The target is a DUF3024 domain-containing protein from Vibrio.

Target sequence: MSISEIEQYRLEKAVRALCCSRNQNTPVEQGKLQYEIYTGGVIFSELDFLLDSSHCNSDNPIAKLEYDKRDEHWMLYVAQHDPEEPGVQTWLPYPNLSKQETFDPLLEILEEDPQHMFW

Starting binder sequence: SEEFEQNKPYWRAFIDRNLDKSPEFVVLKLKRKVENGLSPEALEFQVEEYVKQSKRPEEFLRIYNKVFKELQ

Folding the sequences together gives this model.
């Protein structure tokens, strides 16, 4: 809605490239990255295949990248789970640098994980 | 440190996301973080948090000690 079709295309291409690169360079025992794209955003999840499960585990969201059309900025969030309220998903803004005019620096933060919060 | 305290909620969030994972998965994640520069203080915090809440803390510690002994 609030972002251009060109910017949405750029997001989808960048997210696909990041996930492909990470999945090619990460041993399966450290989890595989999955994503769900929507208009103006993406939720990243990790899939764990380490245990003897013959089925994929349920989604484990780790990060969200989202455009706030009210403020016209992108936001990066860290997934937060409350162990006492299963099924409740909350999001912590990434510290200090979560708000940016474009998504590109936030994807770099997610990939590099300089504060060790995602992976 | 002040950065350490500010980051605790995010490292706790990491542990909370991984409580239902195998102990080996969590140890390998922590090993990667240390290889990428996670401080010893942050590592100790995360190990303590996992052990307090894990269903399999003894298995975690056994794997953790084996893996992290090899790093040193």
């Amino acid at each position: 809605m609030s972002i251009s079709e060109i910017e949405q295309y750029r997001l989808e291409k960048a997210v696909r490239a990041l996930c492909c690169s990470r999945n090619q360079n990460t041993p399966v025992e450290q989890g595989k990255l999955q994503y769900e794209i929507y208009t103006g955003g993406v939720i990243f999840s990790e899939l764990d295949f380490l245990l003897d499960s013959s089925h994929c585990n349920s989604d484990n969201p780790i990060a969200k990248l989202e455009y706030d059309k009210r403020d016209e900025h992108w936001m990066l969030y860290v997934a937060q789970h409350d162990p006492e309220e299963p099924g409740v998903q909350t999001w912590l803004p990434y510290p200090n640098l979560s708000k940016q005019e474009t998504f590109d620096p936030l994807l770099e933060i997610l990939e590099e994980d300089p504060q060790h919060m995602f992976w | 440190s002040e950065e350490f305290e500010q980051n605790k909620p995010y490292w706790r969030a990491f542990i909370d996301r991984n409580l239902d994972k195998s102990p080996e998965f969590v140890v390998l994640k922590l090993k990667r973080k240390v290889e990428n520069g996670l401080s010893p203080e942050a590592l100790e915090f995360q190990v303590e948090e996992y052990v307090k809440q894990s269903k399999r803390p003894e298995e975690f510690l056994r794997i953790y000690n084996k893996v992290f002994k090899e790093l040193q």

All structures and outcomes here are computed predictions, and none has been measured.

## Trial 1: Arg17Lys+Lys29Asn+Leu38Ser

The starting binder is the first template, the design to which changes are applied. Its Arg17 hydrogen-bonds to the target backbone at Ala79, Met117 and Phe118, its Lys29 forms a salt bridge with target Glu46, and its Leu38 rests against target His116.

The variant is predicted to bind far more weakly and is discarded. It cannot be placed reliably on the target, so its contacts are unknown. Lysine keeps arginine's charge but lacks its branched array of hydrogen-bond donors, a plausible cost, although any of the changes could be responsible.

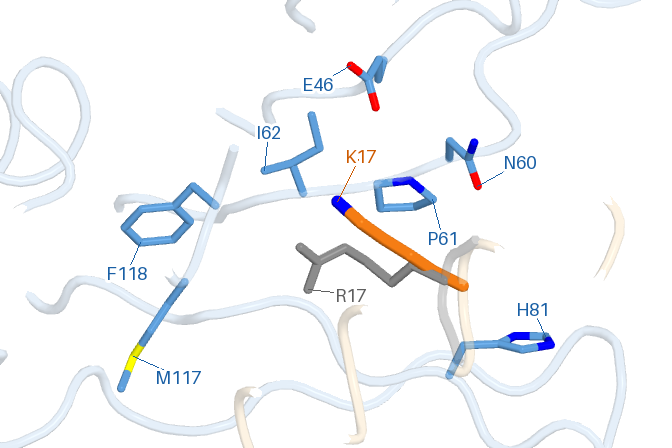
Arg17Lys, with the old side chain gray, the new one orange, and target residues including Asn60, Ile62, Met117 and Phe118 blue. Here and below, any dashes link polar atoms that lie close in one sampled model; some don't hold up in repeat predictions, and the text doesn't count them.

## Trial 2: Phe25Tyr

Phe25, on the binder's second helix, lies against target Glu29, Gln30, Asp48 and Leu50. Tyrosine adds a hydroxyl to its ring.

Predicted binding is essentially unchanged, and the template keeps phenylalanine. Tyr25 hydrogen-bonds to target Glu46 and the Gln30 backbone but no longer packs against Asp48 or Leu50, so gains and losses may cancel.

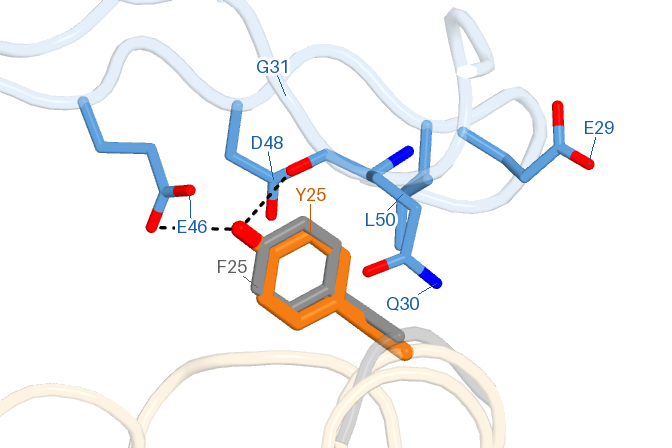
Phe25Tyr beside target Glu29, Gln30, Glu46, Asp48 and Leu50.

## Trial 3: Lys29Arg

Besides pairing with target Glu46, binder Lys29 on the second helix hydrogen-bonds to the target backbone at Gln30 and Trp119. It also sits near the target's positively charged Arg22.

Arginine is predicted to bind about equally well and is not adopted. It preserves the Glu46 and Gln30 interactions, while both the Trp119 bond and the close approach to Arg22 disappear. Either positive side chain seems adequate here.

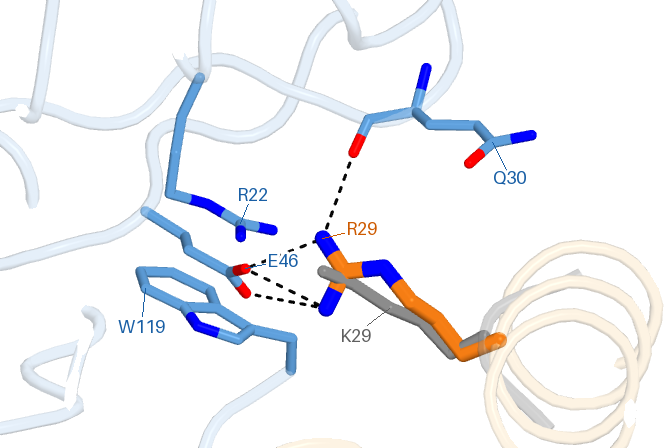
Lys29Arg with target Arg22, Gln30, Glu46 and Trp119.

## Trial 4: Asn36Met

Asn36, late in the binder's second helix, only grazes target His116. Methionine offers a longer, nonpolar side chain.

The change has no appreciable effect on predicted binding, so the template stands. Met36 is just as marginal a neighbor of His116, apparently finding no hydrophobic surface to cover.

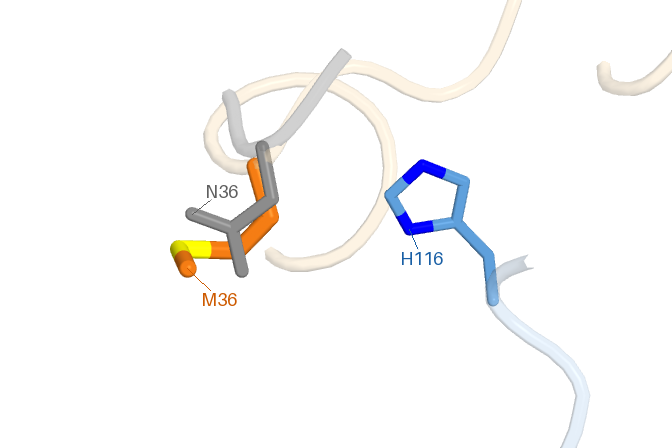
Asn36Met near target His116.

## Trial 5: Lys29Gly

Glycine removes the binder side chain that reaches target Glu46, Gln30 and Trp119.

This is predicted to destabilize the complex, and Lys29 stays. Gly29 makes no lasting contact, and binder Leu38 loses its backbone hydrogen bond to target His116. New contacts elsewhere, including a salt bridge from binder Lys21 to Glu46, do not compensate. Since arginine is tolerated, losing a long positive side chain is a likely cause, though glycine may also loosen the helix.

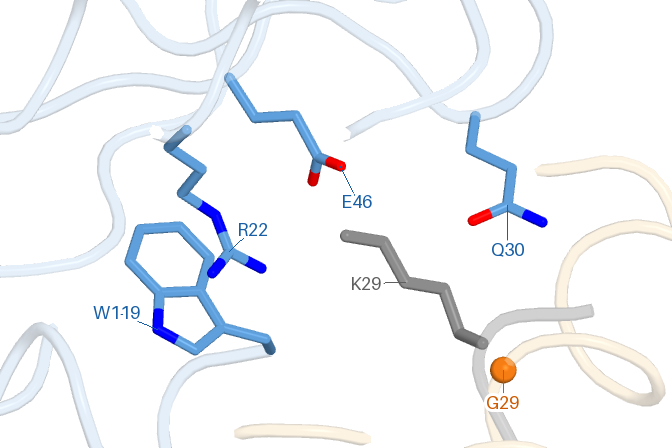
Lys29Gly with target Arg22, Gln30, Glu46 and Trp119.

## Trial 6: Tyr10Ile+Trp11Thr+Arg32Asn

On the binder's first helix, Tyr10 covers target Val78, Leu92, Pro95 and Met117 and hydrogen-bonds to the Pro93 backbone. Its neighbor Trp11 bonds to the backbone of target Gln115, while Arg32 on the second helix touches target Gln30.

Predicted binding is sharply reduced, and the template is retained. No dependable arrangement of the complex emerges. Smaller, beta-branched residues probably cannot match the reach of the aromatic rings and suit a helix less well, but their effect cannot be separated from that of Arg32Asn.

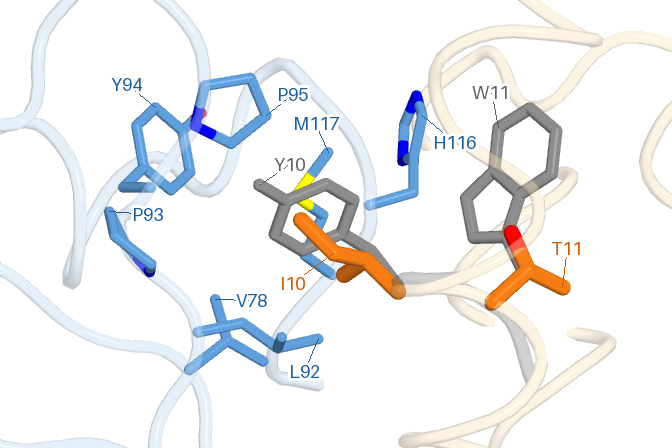
Tyr10Ile+Trp11Thr facing target Val78, Leu92, Pro93, Pro95 and Met117.

## Trial 7: Asn36Arg

Binder Asn36, with its faint contact to target His116, now becomes a long, positively charged residue.

The variant is predicted to bind more tightly and becomes the template. Arg36 forms a salt bridge with target Asp113 and hydrogen-bonds to its backbone. Methionine makes no difference at this position, which suggests that length helps only when it delivers suitable charge and hydrogen-bond donors.

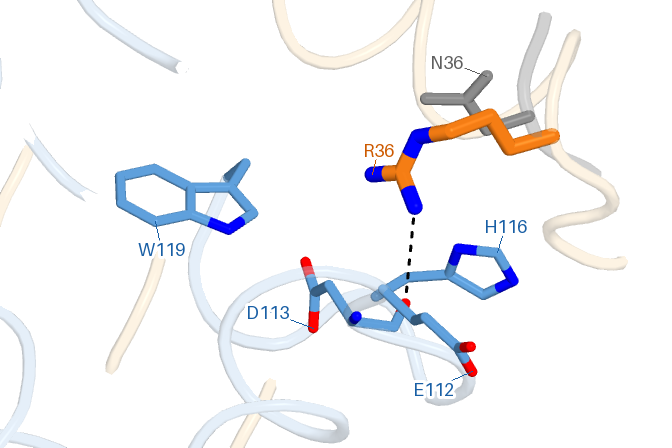
Asn36Arg among target Glu112, Asp113, His116 and Trp119.

## Trial 8: Phe14Ala

Phe14, on the binder's first helix, nestles against target Phe118 and Trp119. Alanine cuts it back to a methyl group.

Predicted binding holds about level, and the template keeps Phe14. Ala14 merely brushes target Met117. Elsewhere, binder Glu3 gains a hydrogen bond to target Gln115, and binder Lys33 loses its packing against Trp119. These contacts do not readily explain why the ring is dispensable.

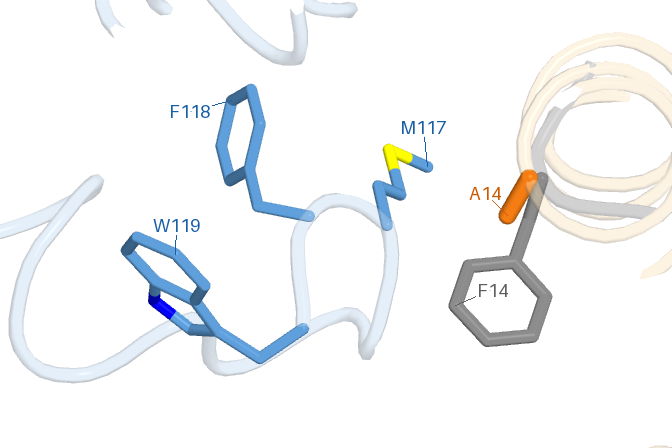
Phe14Ala beside target Met117, Phe118 and Trp119.

## Trial 9: Glu3Arg+Arg17Phe+Leu38Tyr

In the template's first helix, Glu3 scarcely reaches target Gln115, while Arg17 bonds to the target backbone and lies along Ile62 and His81. Binder Leu38, in a loop, touches target His116.

Together the changes are predicted to destabilize the complex severely, and none is kept. The modelled placement is too uncertain to assign contacts. Phenylalanine cannot supply arginine's side-chain hydrogen bonds, making it a reasonable suspect, though it is not tested alone.

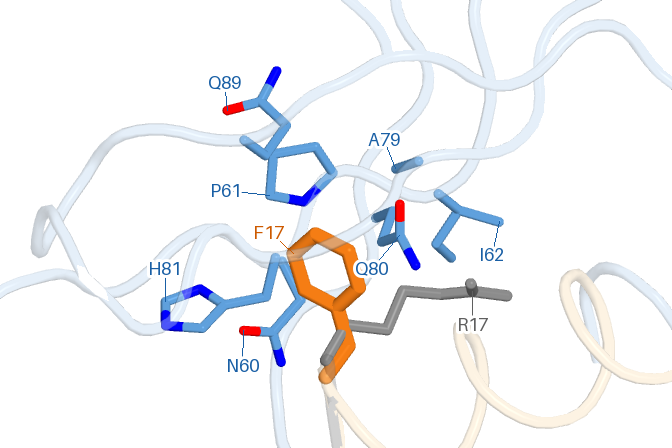
Arg17Phe with target Asn60, Ile62, Ala79 and His81.

## Trial 10: Asp16Tyr

Asp16, on the binder's first helix, makes only glancing contact with target His81 and Pro83.

With tyrosine here, predicted binding is improved, and this design becomes the template. Tyr16 packs against Pro83, a likely source of the gain because aromatic faces pair well with proline rings. Farther away, binder Glu3 gains a hydrogen bond to target Gln115, and binder Gln6 settles against target Pro95.

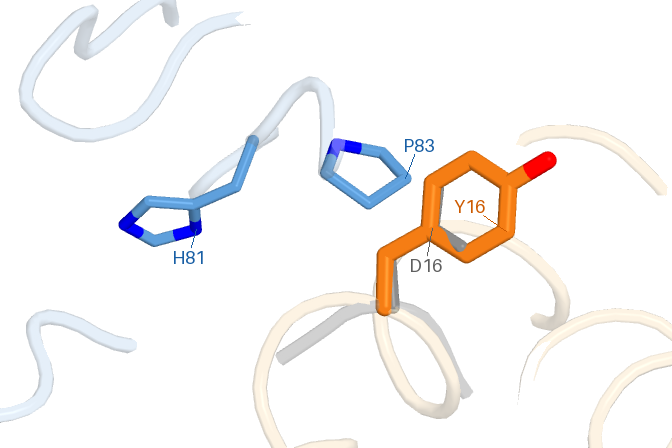
Asp16Tyr next to target His81 and Pro83.

## Trial 11: Asp20Gly+Phe25Arg+Gln53Lys

Binder Asp20 sits in a loop without a regular target partner. Binder Phe25 leans on target Glu29 and Gln30, and Gln53, on the binder's third helix, hardly reaches target Pro83.

The combination is predicted to bind better, and all three changes enter the template. Arg25 forms salt bridges with target Glu46 and Asp48 and bonds to the Gln30 backbone. Lys53 pairs with target Glu84, and binder Lys21 gains a salt bridge to Glu46, while Gly20 remains without a partner. Each change makes the binder more positive, which probably suits these acidic surroundings, but their individual shares are unknown.

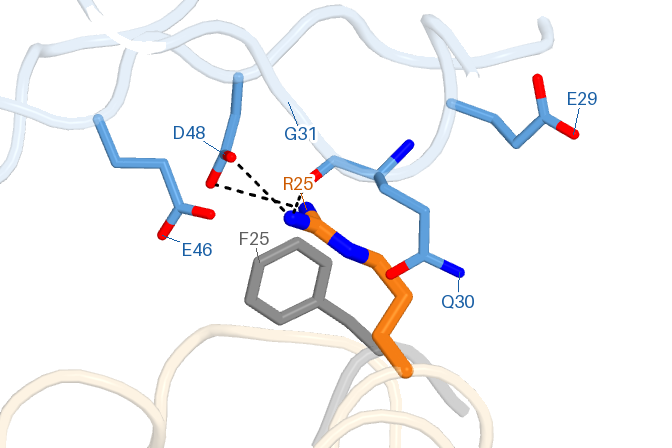
Phe25Arg among target Glu29, Gln30, Glu46 and Asp48.

## Trial 12: Tyr10Met+Arg17Met+Leu38Thr

Binder Tyr10 and Arg17 both combine packing with hydrogen bonds to the target backbone, the former at Pro93 and the latter at Ala79, Met117 and Phe118. Binder Leu38 contacts target His116.

This variant is predicted to bind much worse and is set aside. Met10 still covers the target's hydrophobic patch, Met17 touches target Ile62 and His81, and Thr38 hydrogen-bonds to His116. Neither methionine, however, reproduces the bonds to the target backbone. Packing alone therefore seems insufficient, although the loss of leucine's packing at position 38 may also contribute.

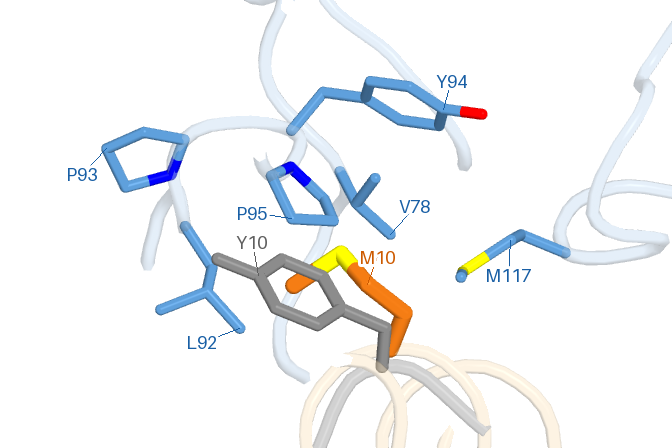
Tyr10Met against target Val78, Leu92, Pro93, Pro95 and Met117.

## Trial 13: Trp11Ala+Tyr16Ile+Lys33Gln

In the template, Trp11 bonds to the backbone of target Gln115, and Tyr16 covers target Pro83. Lys33, on the second helix, lies against target His116 and Trp119 and bonds to the His116 backbone.

Predicted binding is reduced, leaving the template as it is. Ala11 loses contact, Ile16 touches target His81 and Pro83, and Gln33 keeps the His116 interactions but leaves Trp119. Binder Glu3 and Gln6 also lose contacts, so the start of the first helix may be less firmly seated. No single change can be blamed.

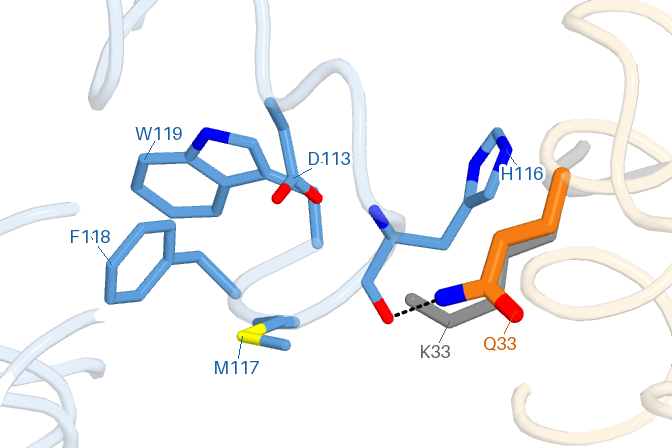
Lys33Gln near target Asp113, His116 and Trp119.

## Trial 14: Glu3Asp

Glu3, near the binder's amino terminus, hydrogen-bonds to target Gln115. Aspartate carries the same charge on a shorter side chain.

The complex is predicted to be about as stable as before, and Glu3 stays. Asp3 has no consistent target contact, suggesting that this peripheral hydrogen bond is worth little, perhaps because water easily replaces it.

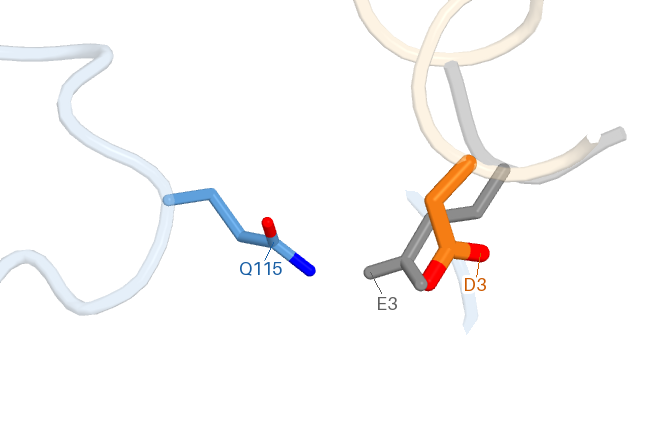
Glu3Asp beside target Gln115.

## Trial 15: Asn7Leu

Asn7, on the binder's first helix, hydrogen-bonds to target Gln115 and touches Met117. Leucine is similar in shape but nonpolar.

Predicted binding is effectively unchanged, so the template keeps asparagine. Leu7 packs against Gln115, and binder Trp11 and Phe14 pick up contact with Met117, while binder Leu38 loses its backbone bond to target His116. Added packing may offset the missing hydrogen bonds.

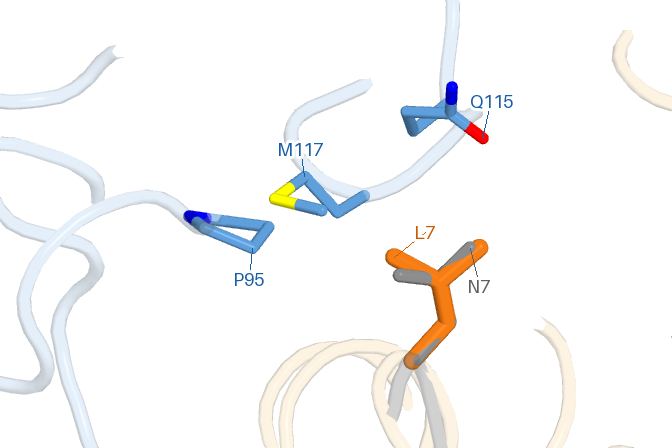
Asn7Leu with target Pro95, Gln115 and Met117.

## Trial 16: Lys21Ile+Arg25Ala+Arg36Ala

Binder Lys21, in a loop, and Arg25 both form salt bridges with target Glu46 and Asp48, while binder Arg36 pairs with target Asp113. All three replacements are uncharged.

The resulting design is predicted to bind more weakly and is not carried forward. Ile21 rests against Asp48, and the alanines only skim the target. Binder Lys33 takes up a salt bridge with Asp113, apparently too little to compensate. Lost charge pairing is the likely cause, though contacts at binder Glu3, Gln6 and Leu38 are lost too.

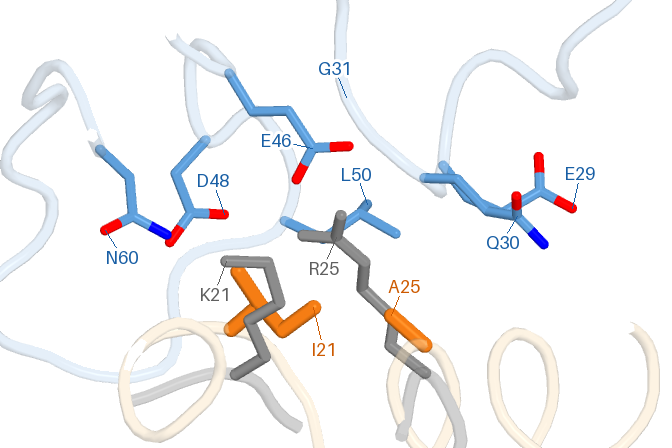
Lys21Ile+Arg25Ala facing target Glu29, Gln30, Glu46 and Asp48.

## The design and its lessons

The best design overall is the template from trial 11, carrying Asp16Tyr+Asp20Gly+Phe25Arg+Asn36Arg+Gln53Lys. It is predicted to bind far better than the starting binder, and its interface is modelled with confidence.

Final binder sequence: SEEFEQNKPYWRAFIYRNLGKSPERVVLKLKRKVERGLSPEALEFQVEEYVKKSKRPEEFLRIYNKVFKELQ

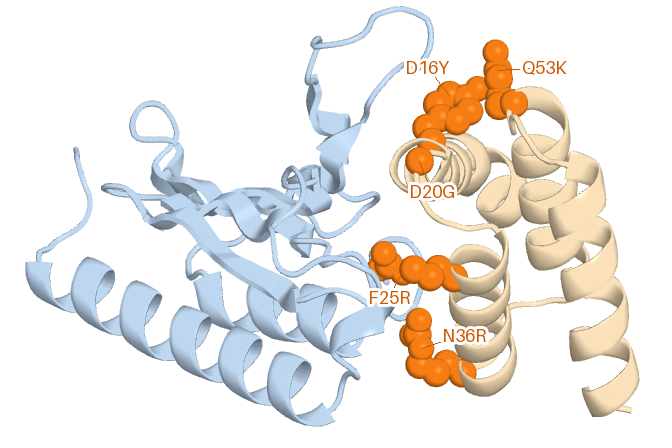
The whole final complex, with the target pale blue, the binder pale orange, and side chains that differ from the start shown as orange spheres.

The predictions favor long, positive binder side chains facing the target's acidic residues: Lys21 and Arg25 at Glu46 and Asp48, lysine or arginine at position 29 beside Glu46, Arg36 at Asp113, and Lys53 at Glu84. Single changes support positions 29 and 36, while the others rest on combined changes.

Along the binder's first helix, they favor packing combined with hydrogen bonds to the target backbone. Tyr10 covers the target patch around Leu92 and Pro95, Trp11 reaches target Gln115, and Arg17 links target Ala79, Met117 and Phe118, although none of these binder residues is tested alone. Tyrosine at binder position 16, against target Pro83, improves predicted binding by itself. Binder Lys33 and Leu38 supply packing around target His116, with their separate importance unresolved.

Binder positions 3, 7 and 14 tolerate the single changes tried. The predictions disfavor glycine at position 29, combinations that strip away the positive charges, and combinations that replace Tyr10, Trp11 or Arg17 with side chains unable to make the same hydrogen bonds.